The target is an endonuclease domain-containing protein from Pantoea.

Target sequence: MILNAKQLIEHKQNLFVTQNGVCALTGIQLNNFSSSHLDHDHILDGQEAGRCRGLLLPNANVLEGRIKHQFIKSGLKDKIDYLDFLKRLVVYLETDYTNNPIHPKLIPDLVKRFSRLSLQQMKQQLTELSLDSDGSKKELVKKYRTYLRQNYGISKKN

Starting binder sequence: SYEALVRQYLREIVEAAAATEYPDVVRNHLSTAETFLTAMEDNGDAERDKNLVRDAMRTVERRLREAERAAAQ

Every structure here is a prediction, and every verdict on whether a mutation strengthens, weakens or preserves binding comes from computation rather than measurement.

We begin with glutamate in place of the binder's Tyr9 and tyrosine in place of its Asn43, and this mutant is predicted to bind far worse than the starting design. Tyr9, on the first helix, lies against the target's Ile9, Lys12, Phe33 and Ser34 and hydrogen-bonds to Lys12. Asn43, on the second helix, touches the target's Asn4. The mutant cannot be placed reliably, so we can only infer that a carboxylate is a poor stand-in for a ring on that partly hydrophobic surface. The starting sequence remains our working design.

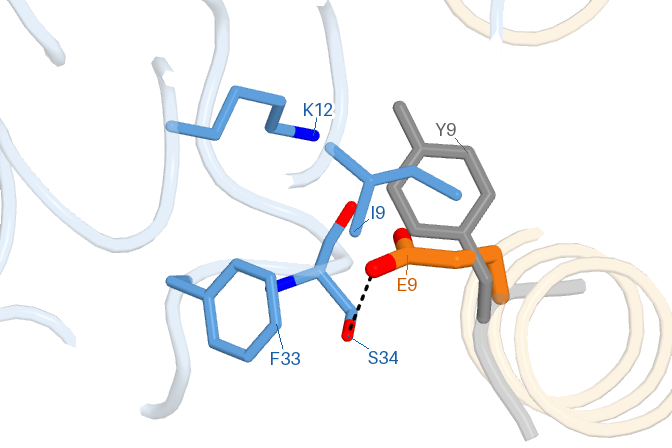
Glutamate in place of binder Tyr9, near target Ile9, Lys12, Phe33 and Ser34, with the old side chain gray, the new one orange and target residues blue. Here and below, any dashes link polar atoms that lie close in one sampled model; the text counts only contacts that most of the models share.

Next, the binder gets arginine in place of Ala16 and glutamine in place of Asn28. The pair is expected to hurt badly. Ala16 only grazes the target's Ser35, while Asn28 hydrogen-bonds to the target's His37 and rests on Pro58 and Val62. Both replacements are longer and might crowd the interface, but without a dependable model of the complex we cannot tell which matters.

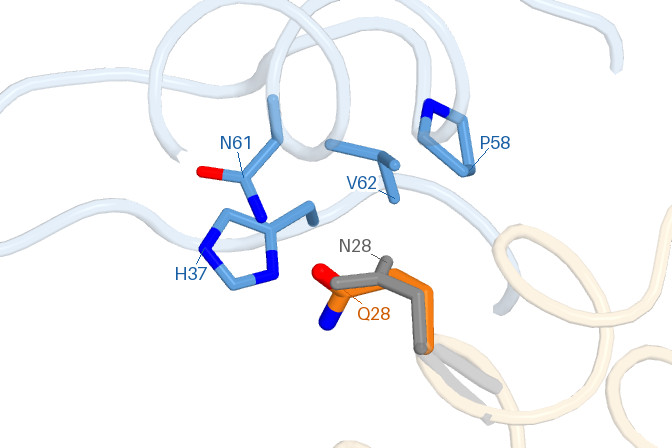
Glutamine in place of binder Asn28, overlaid on the earlier pose beside target His37, Pro58, Asn61 and Val62.

With phenylalanine in place of Asn28 and methionine in place of Phe36, we again have what is expected to be a much weaker binder. No convincing arrangement emerges. Phenylalanine cannot make asparagine's hydrogen bond to the target's His37, and methionine removes the ring that covers the target's Ala5 and Ile9. Either loss could be responsible.

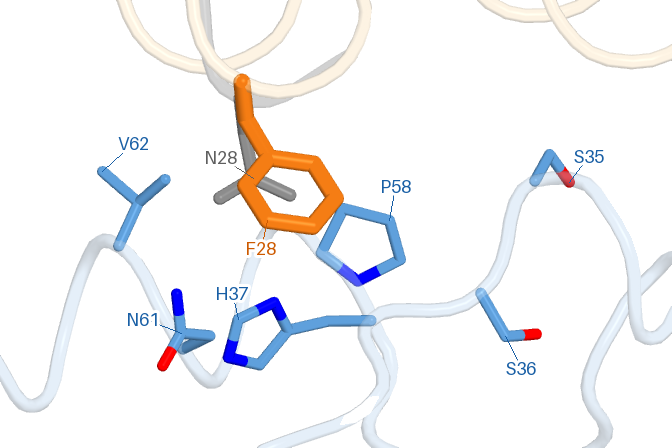
Phenylalanine in place of binder Asn28, among target Ser35, Ser36, His37, Pro58, Asn61 and Val62.

Now take asparagine in place of Ala16 and isoleucine in place of Thr35. This mutant is predicted to bind much worse. Yet the new Asn16 sits against the target's Ser35 and hydrogen-bonds to both it and Asn31, while the binder's residue 35 just brushes the target's Leu8, as before. The contacts don't explain the result, and they remind us that added hydrogen bonds need not mean a better design.

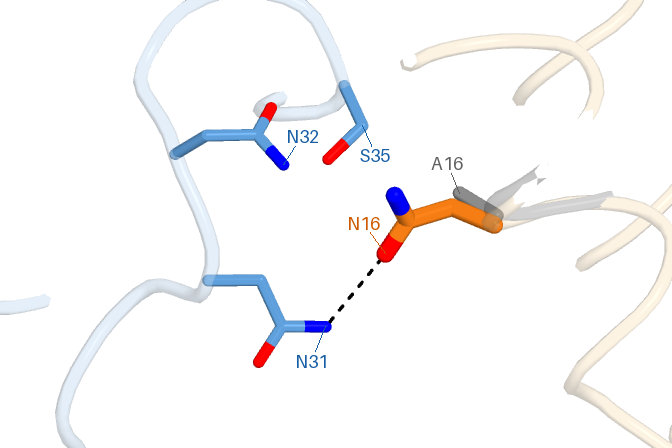
Asparagine in place of binder Ala16, with target Asn31, Asn32 and Ser35.

Leucine in place of Ala33, together with tyrosine in place of Asp49, is expected to help. Neither position, on the binder's second and third helices respectively, keeps up a contact with the target before or after. Elsewhere, though, the binder's Ile13 now meets the target's Ser34. Perhaps the larger side chains adjust how the helices sit together, although we cannot credit either one alone. Both mutations enter the working design.

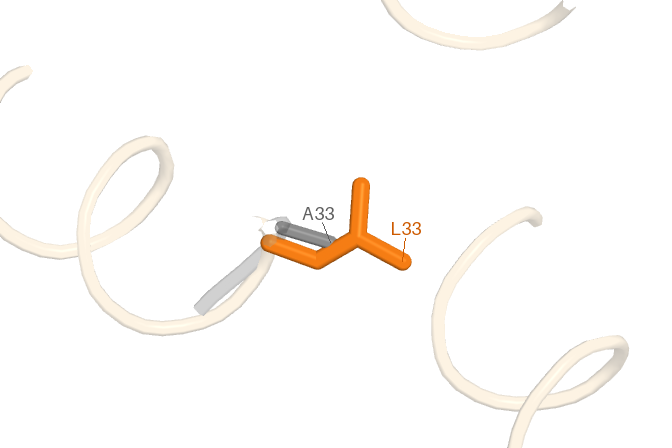
Leucine in place of binder Ala33, with no target residue close enough to be drawn.

On that background, aspartate in place of Asn28 and glutamate in place of Asp45 give a mutant that is predicted to bind better. Asp28 keeps the hydrogen bond to the target's His37 and the contacts with Pro58 and Val62. It also fits more snugly against His37 and adds a hydrogen bond to Asn61, as suits a carboxylate among potential donors. Residue 45, in a binder loop, only skims the target's Ala5 either way. The visible change is at position 28, but the mutations come as a pair, and we carry both forward.

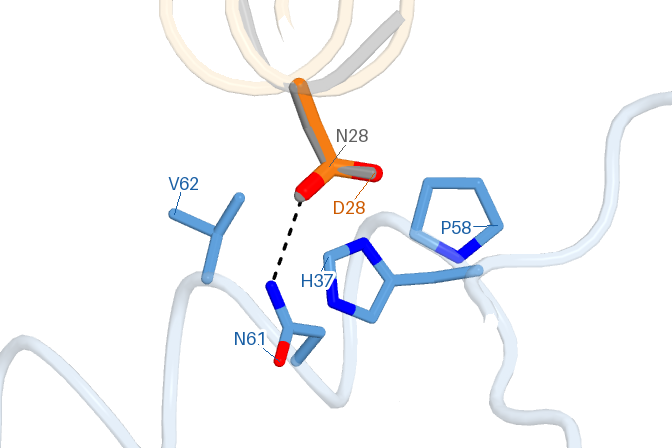
Aspartate in place of binder Asn28, with target His37, Pro58, Asn61 and Val62.

What about arginine in place of Glu12 and lysine in place of Asp24? These two charge reversals are expected to hurt. Arg12 still touches the target's Asn32 and Ser34, but lacks glutamate's hydrogen bond to Ser34. Lys24 stays against the target's Val62, but the salt bridge to Arg66 is gone, and two positive side chains now meet. The binder's Tyr9 also slips off the target's Phe33. The lost polar pairings are a plausible cause, and we keep both acidic residues.

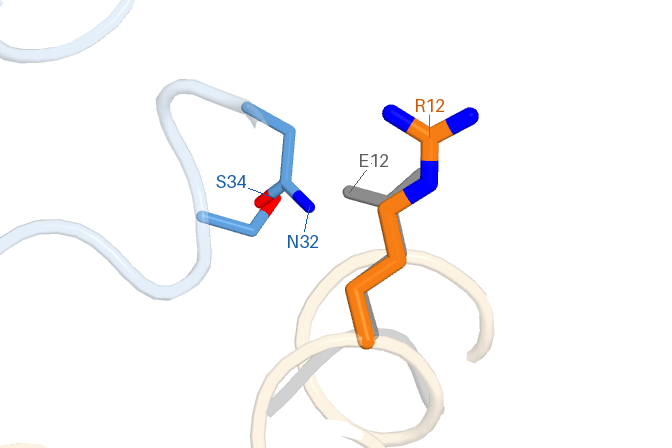
Arginine in place of binder Glu12, beside target Asn32 and Ser34.

The next mutant has phenylalanine in place of both Tyr9 and His29, and it is expected to be a far weaker binder than the working design. Phe9 still reaches the target's Ile9 and Ser34, but loses Phe33 and Lys12, hydrogen bond included. That suggests tyrosine's hydroxyl helps to seat the ring. Phe29 touches the target's Ser35 and Pro58 just as histidine does, yet the neighboring Asp28 loses its close fit against the target's His37 and Pro58. Both mutations may contribute.

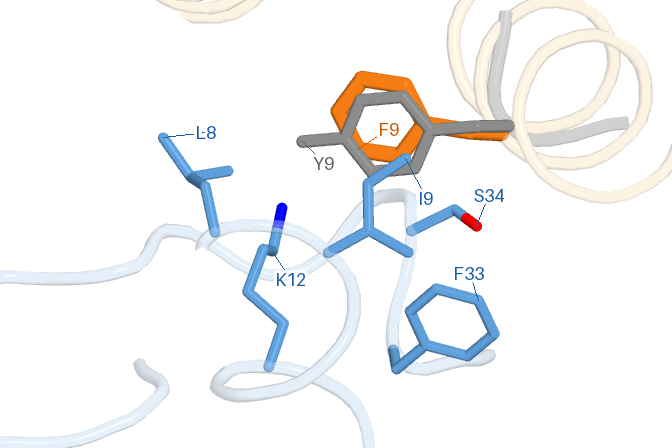
Phenylalanine in place of binder Tyr9, with target Leu8, Ile9, Lys12, Phe33 and Ser34.

Put tyrosine in place of His29 and aspartate in place of Glu45, and the design is predicted to bind far worse. Both positions keep their partners on the target: Ser35 and Pro58 for residue 29, and faintly Ala5 for residue 45. However, the binder's Glu12 leaves the target's Asn32, and Asp28 again comes away from Pro58. Since that last loss accompanies both larger rings at position 29, we may suspect that the space suits the smaller histidine.

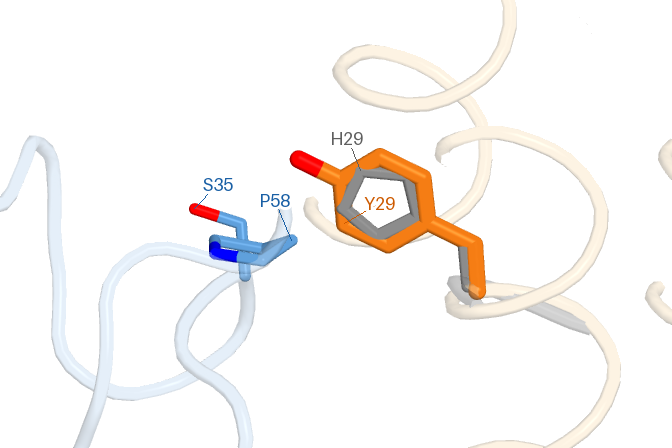
Tyrosine in place of binder His29, next to target Ser35 and Pro58.

Here we have arginine in place of Tyr9, phenylalanine in place of Tyr22 and lysine in place of Glu45. Together they are expected to hurt severely. The binder now adopts a different pose. Arg9 abandons the tyrosine's patch for the target's Glu10 and Gln13 and hydrogen-bonds to Asn14, while Lys45 hydrogen-bonds to the target's Asn20. The binder's loop residue 22 loses its faint touch on the target's Asn59. These new bonds belong to a displaced binder and apparently do not make up for the old interface.

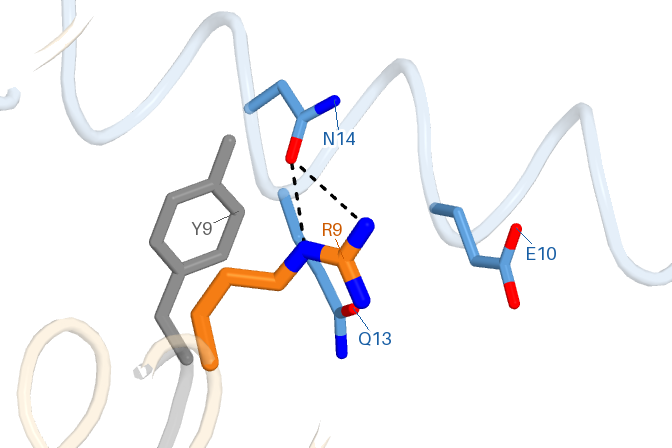
Arginine in place of binder Tyr9, near target Glu10, Gln13 and Asn14, with the old binder overlaid on the new pose.

Serine in place of Tyr9, again with lysine in place of Glu45, is expected to make a much weaker binder. This time there is no trustworthy pose. Serine offers a hydroxyl but is probably too short to span the target's Ile9, Lys12 and Phe33. Lys45 also reverses a charge near the target's Ala5, so the two effects remain entangled.

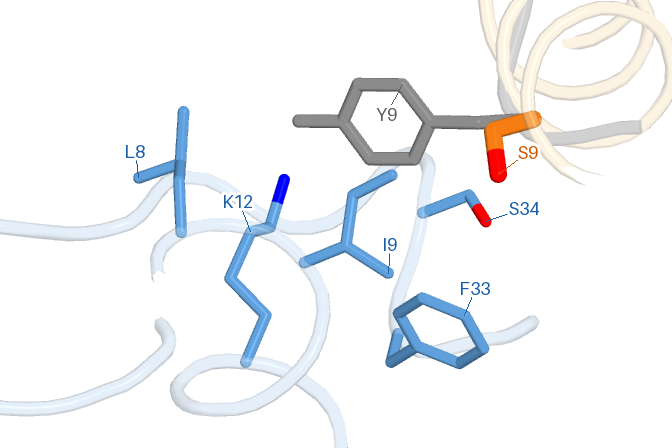
Serine in place of binder Tyr9, overlaid on the earlier pose beside target Leu8, Ile9, Lys12, Phe33 and Ser34.

With threonine in place of Tyr22 and glutamine in place of Asp28, the mutant is predicted to bind about as well as the working design. Gln28 lies against the target's His37, Pro58, Asn61 and Val62. It keeps the hydrogen bond to Asn61 and trades the one to His37 for one to the backbone of Pro58. Thr22 makes no lasting contact, and the binder's Asn43 loses the target's Asn4. So glutamine can fit here, which casts suspicion on Arg16 in our earlier glutamine mutant, although the background differs. The working design stays as it is.

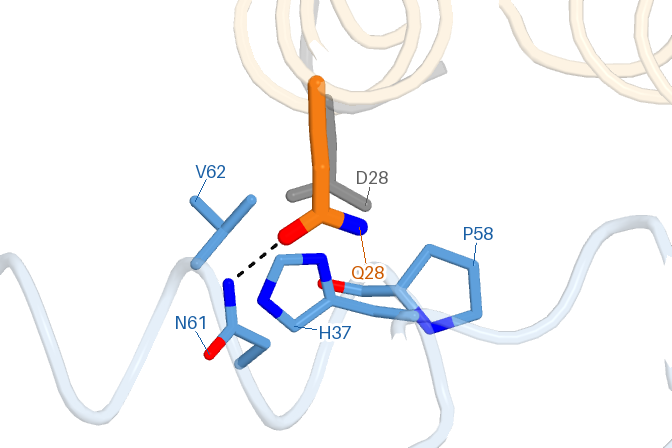
Glutamine in place of binder Asp28, with target His37, Pro58, Asn61 and Val62.

Now comes glutamine in place of Tyr2, with lysine in place of Glu45, a combination predicted to bind much worse. Tyr2 leans on the target's Lys6, where a ring can cover the hydrocarbon part of the side chain, but Gln2 finds no stable partner. Lys45 hardly reaches the target's Ala5, and the binder's Tyr9 no longer lies snugly against the target's Lys12. The first helix seems to loosen, though Lys45 could share the responsibility.

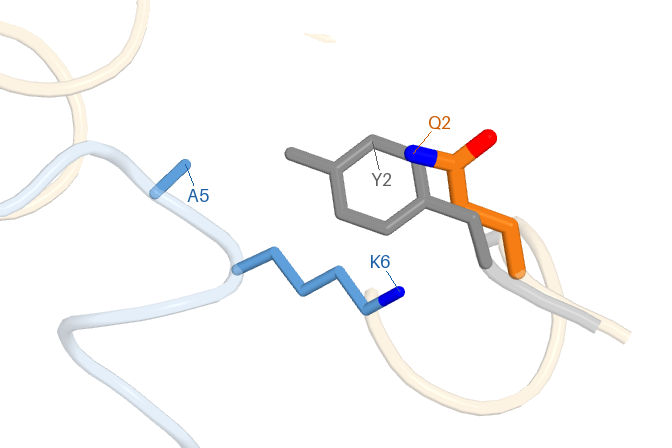
Glutamine in place of binder Tyr2, near target Ala5 and Lys6.

Glutamine in place of both Tyr2 and Tyr22, plus leucine in place of Tyr9, is expected to hurt greatly. The complex cannot be modelled with confidence. This mutant removes the rings that meet the target's Lys6 and the patch around its Ile9, as well as the one skirting Asn59. Leucine is hydrophobic, but it has neither tyrosine's reach nor a way to hydrogen-bond to the target's Lys12, which may be part of the trouble.

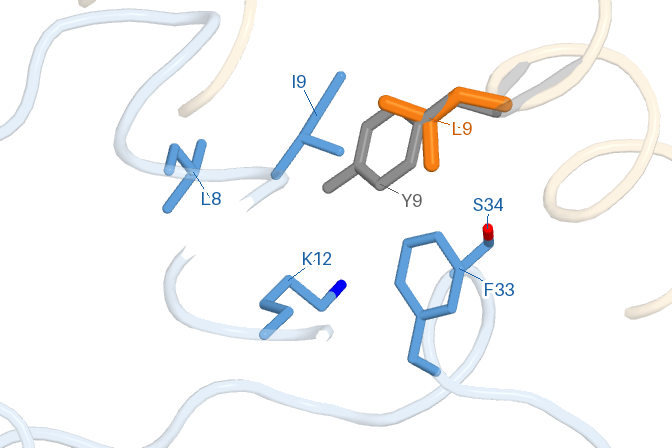
Leucine in place of binder Tyr9, overlaid on the earlier pose beside target Leu8, Ile9, Lys12, Phe33 and Ser34.

Consider methionine in place of Leu5, arginine in place of Tyr22 and asparagine in place of Asp28. This mutant is expected to be a stronger binder. Met5 covers the target's Ile9 as leucine does, Arg22 has no persistent target contact, and the binder's Met40 newly reaches the target's Ala5. Asn28, the original residue, retains the hydrogen bond to the target's His37 and the contacts with Pro58 and Val62, but gives up Asn61 and the closer fit to His37. Aspartate's extra contacts therefore seem dispensable. Better hydrophobic packing may explain the gain, but no single mutation can claim it, and all three join the working design.

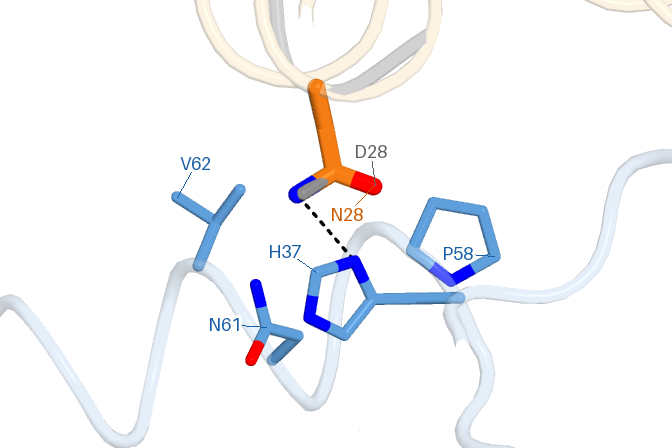
Asparagine in place of binder Asp28, with target His37, Pro58, Asn61 and Val62.

Then we try valine in place of Tyr9 and arginine in place of Asp24, and the mutant is predicted to bind far worse. It has no credible docked position. Valine is probably too small to fill the tyrosine's site, and arginine would put a positive charge by the target's Arg66, where Asp24 forms a salt bridge and touches Val62. We keep neither mutation.

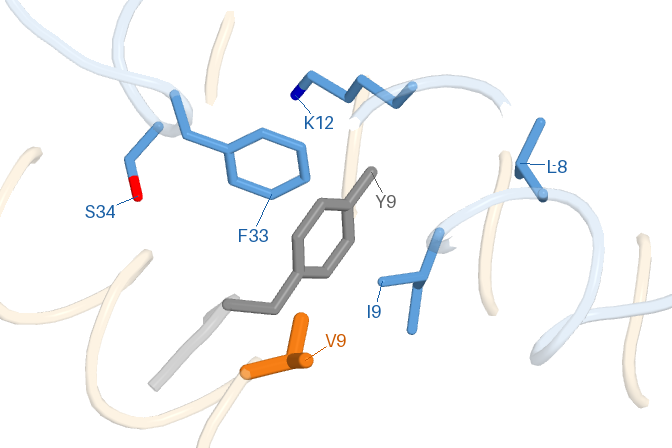
Valine in place of binder Tyr9, with target Leu8, Ile9, Lys12, Phe33 and Ser34.

The best design overall, then, carries Met5, Arg22, Leu33, Glu45 and Tyr49, with position 28 back at asparagine. Its interface is modelled with confidence, and it is predicted to bind far better than the starting design.

Final binder sequence: SYEAMVRQYLREIVEAAAATERPDVVRNHLSTLETFLTAMEDNGEAERYKNLVRDAMRTVERRLREAERAAAQ

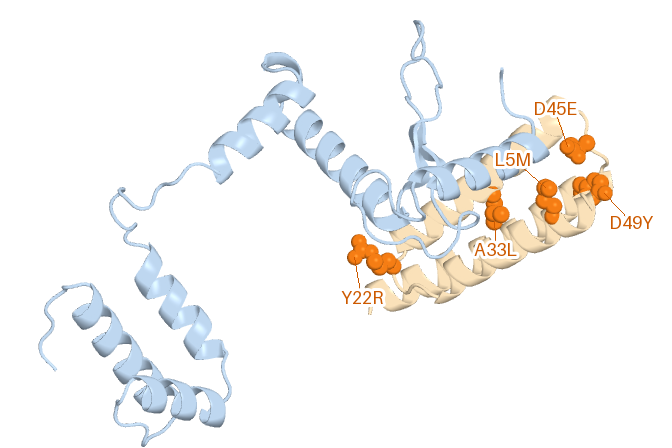
The whole final complex, with the target pale blue, the binder pale orange and the side chains that differ from the start shown as orange spheres.

So what does this target want? The predictions favor a binder whose first helix sets Tyr9 against the target's Ile9, Lys12, Phe33 and Ser34, with a hydrogen bond to Lys12. Around it, they favor a ring at position 2 for the target's Lys6, and hydrophobic side chains at 5, 36, 39 and 40 over the target's Ala5, Leu8 and Ile9. The binder's Glu12 and Ile13 meet the target's Ser34, Val25 meets Asn59, and Asn43 meets Asn4.

On the second helix, the predictions favor an acid at 24 opposite the target's Arg66, and histidine at 29 against the target's Ser35 and Pro58. Position 28 suits a hydrogen-bonding side chain near the target's His37 and Pro58, whether asparagine, aspartate or, in one setting, glutamine.

They disfavor replacing Tyr9, enlarging residues 16 or 29, and putting positive charges at 12, 24 or 45. Each warning is an inference, because no mutation is tested alone. And since the gains all involve positions with little or no target contact, the predictions favor preserving the central contacts while varying the residues around and behind them.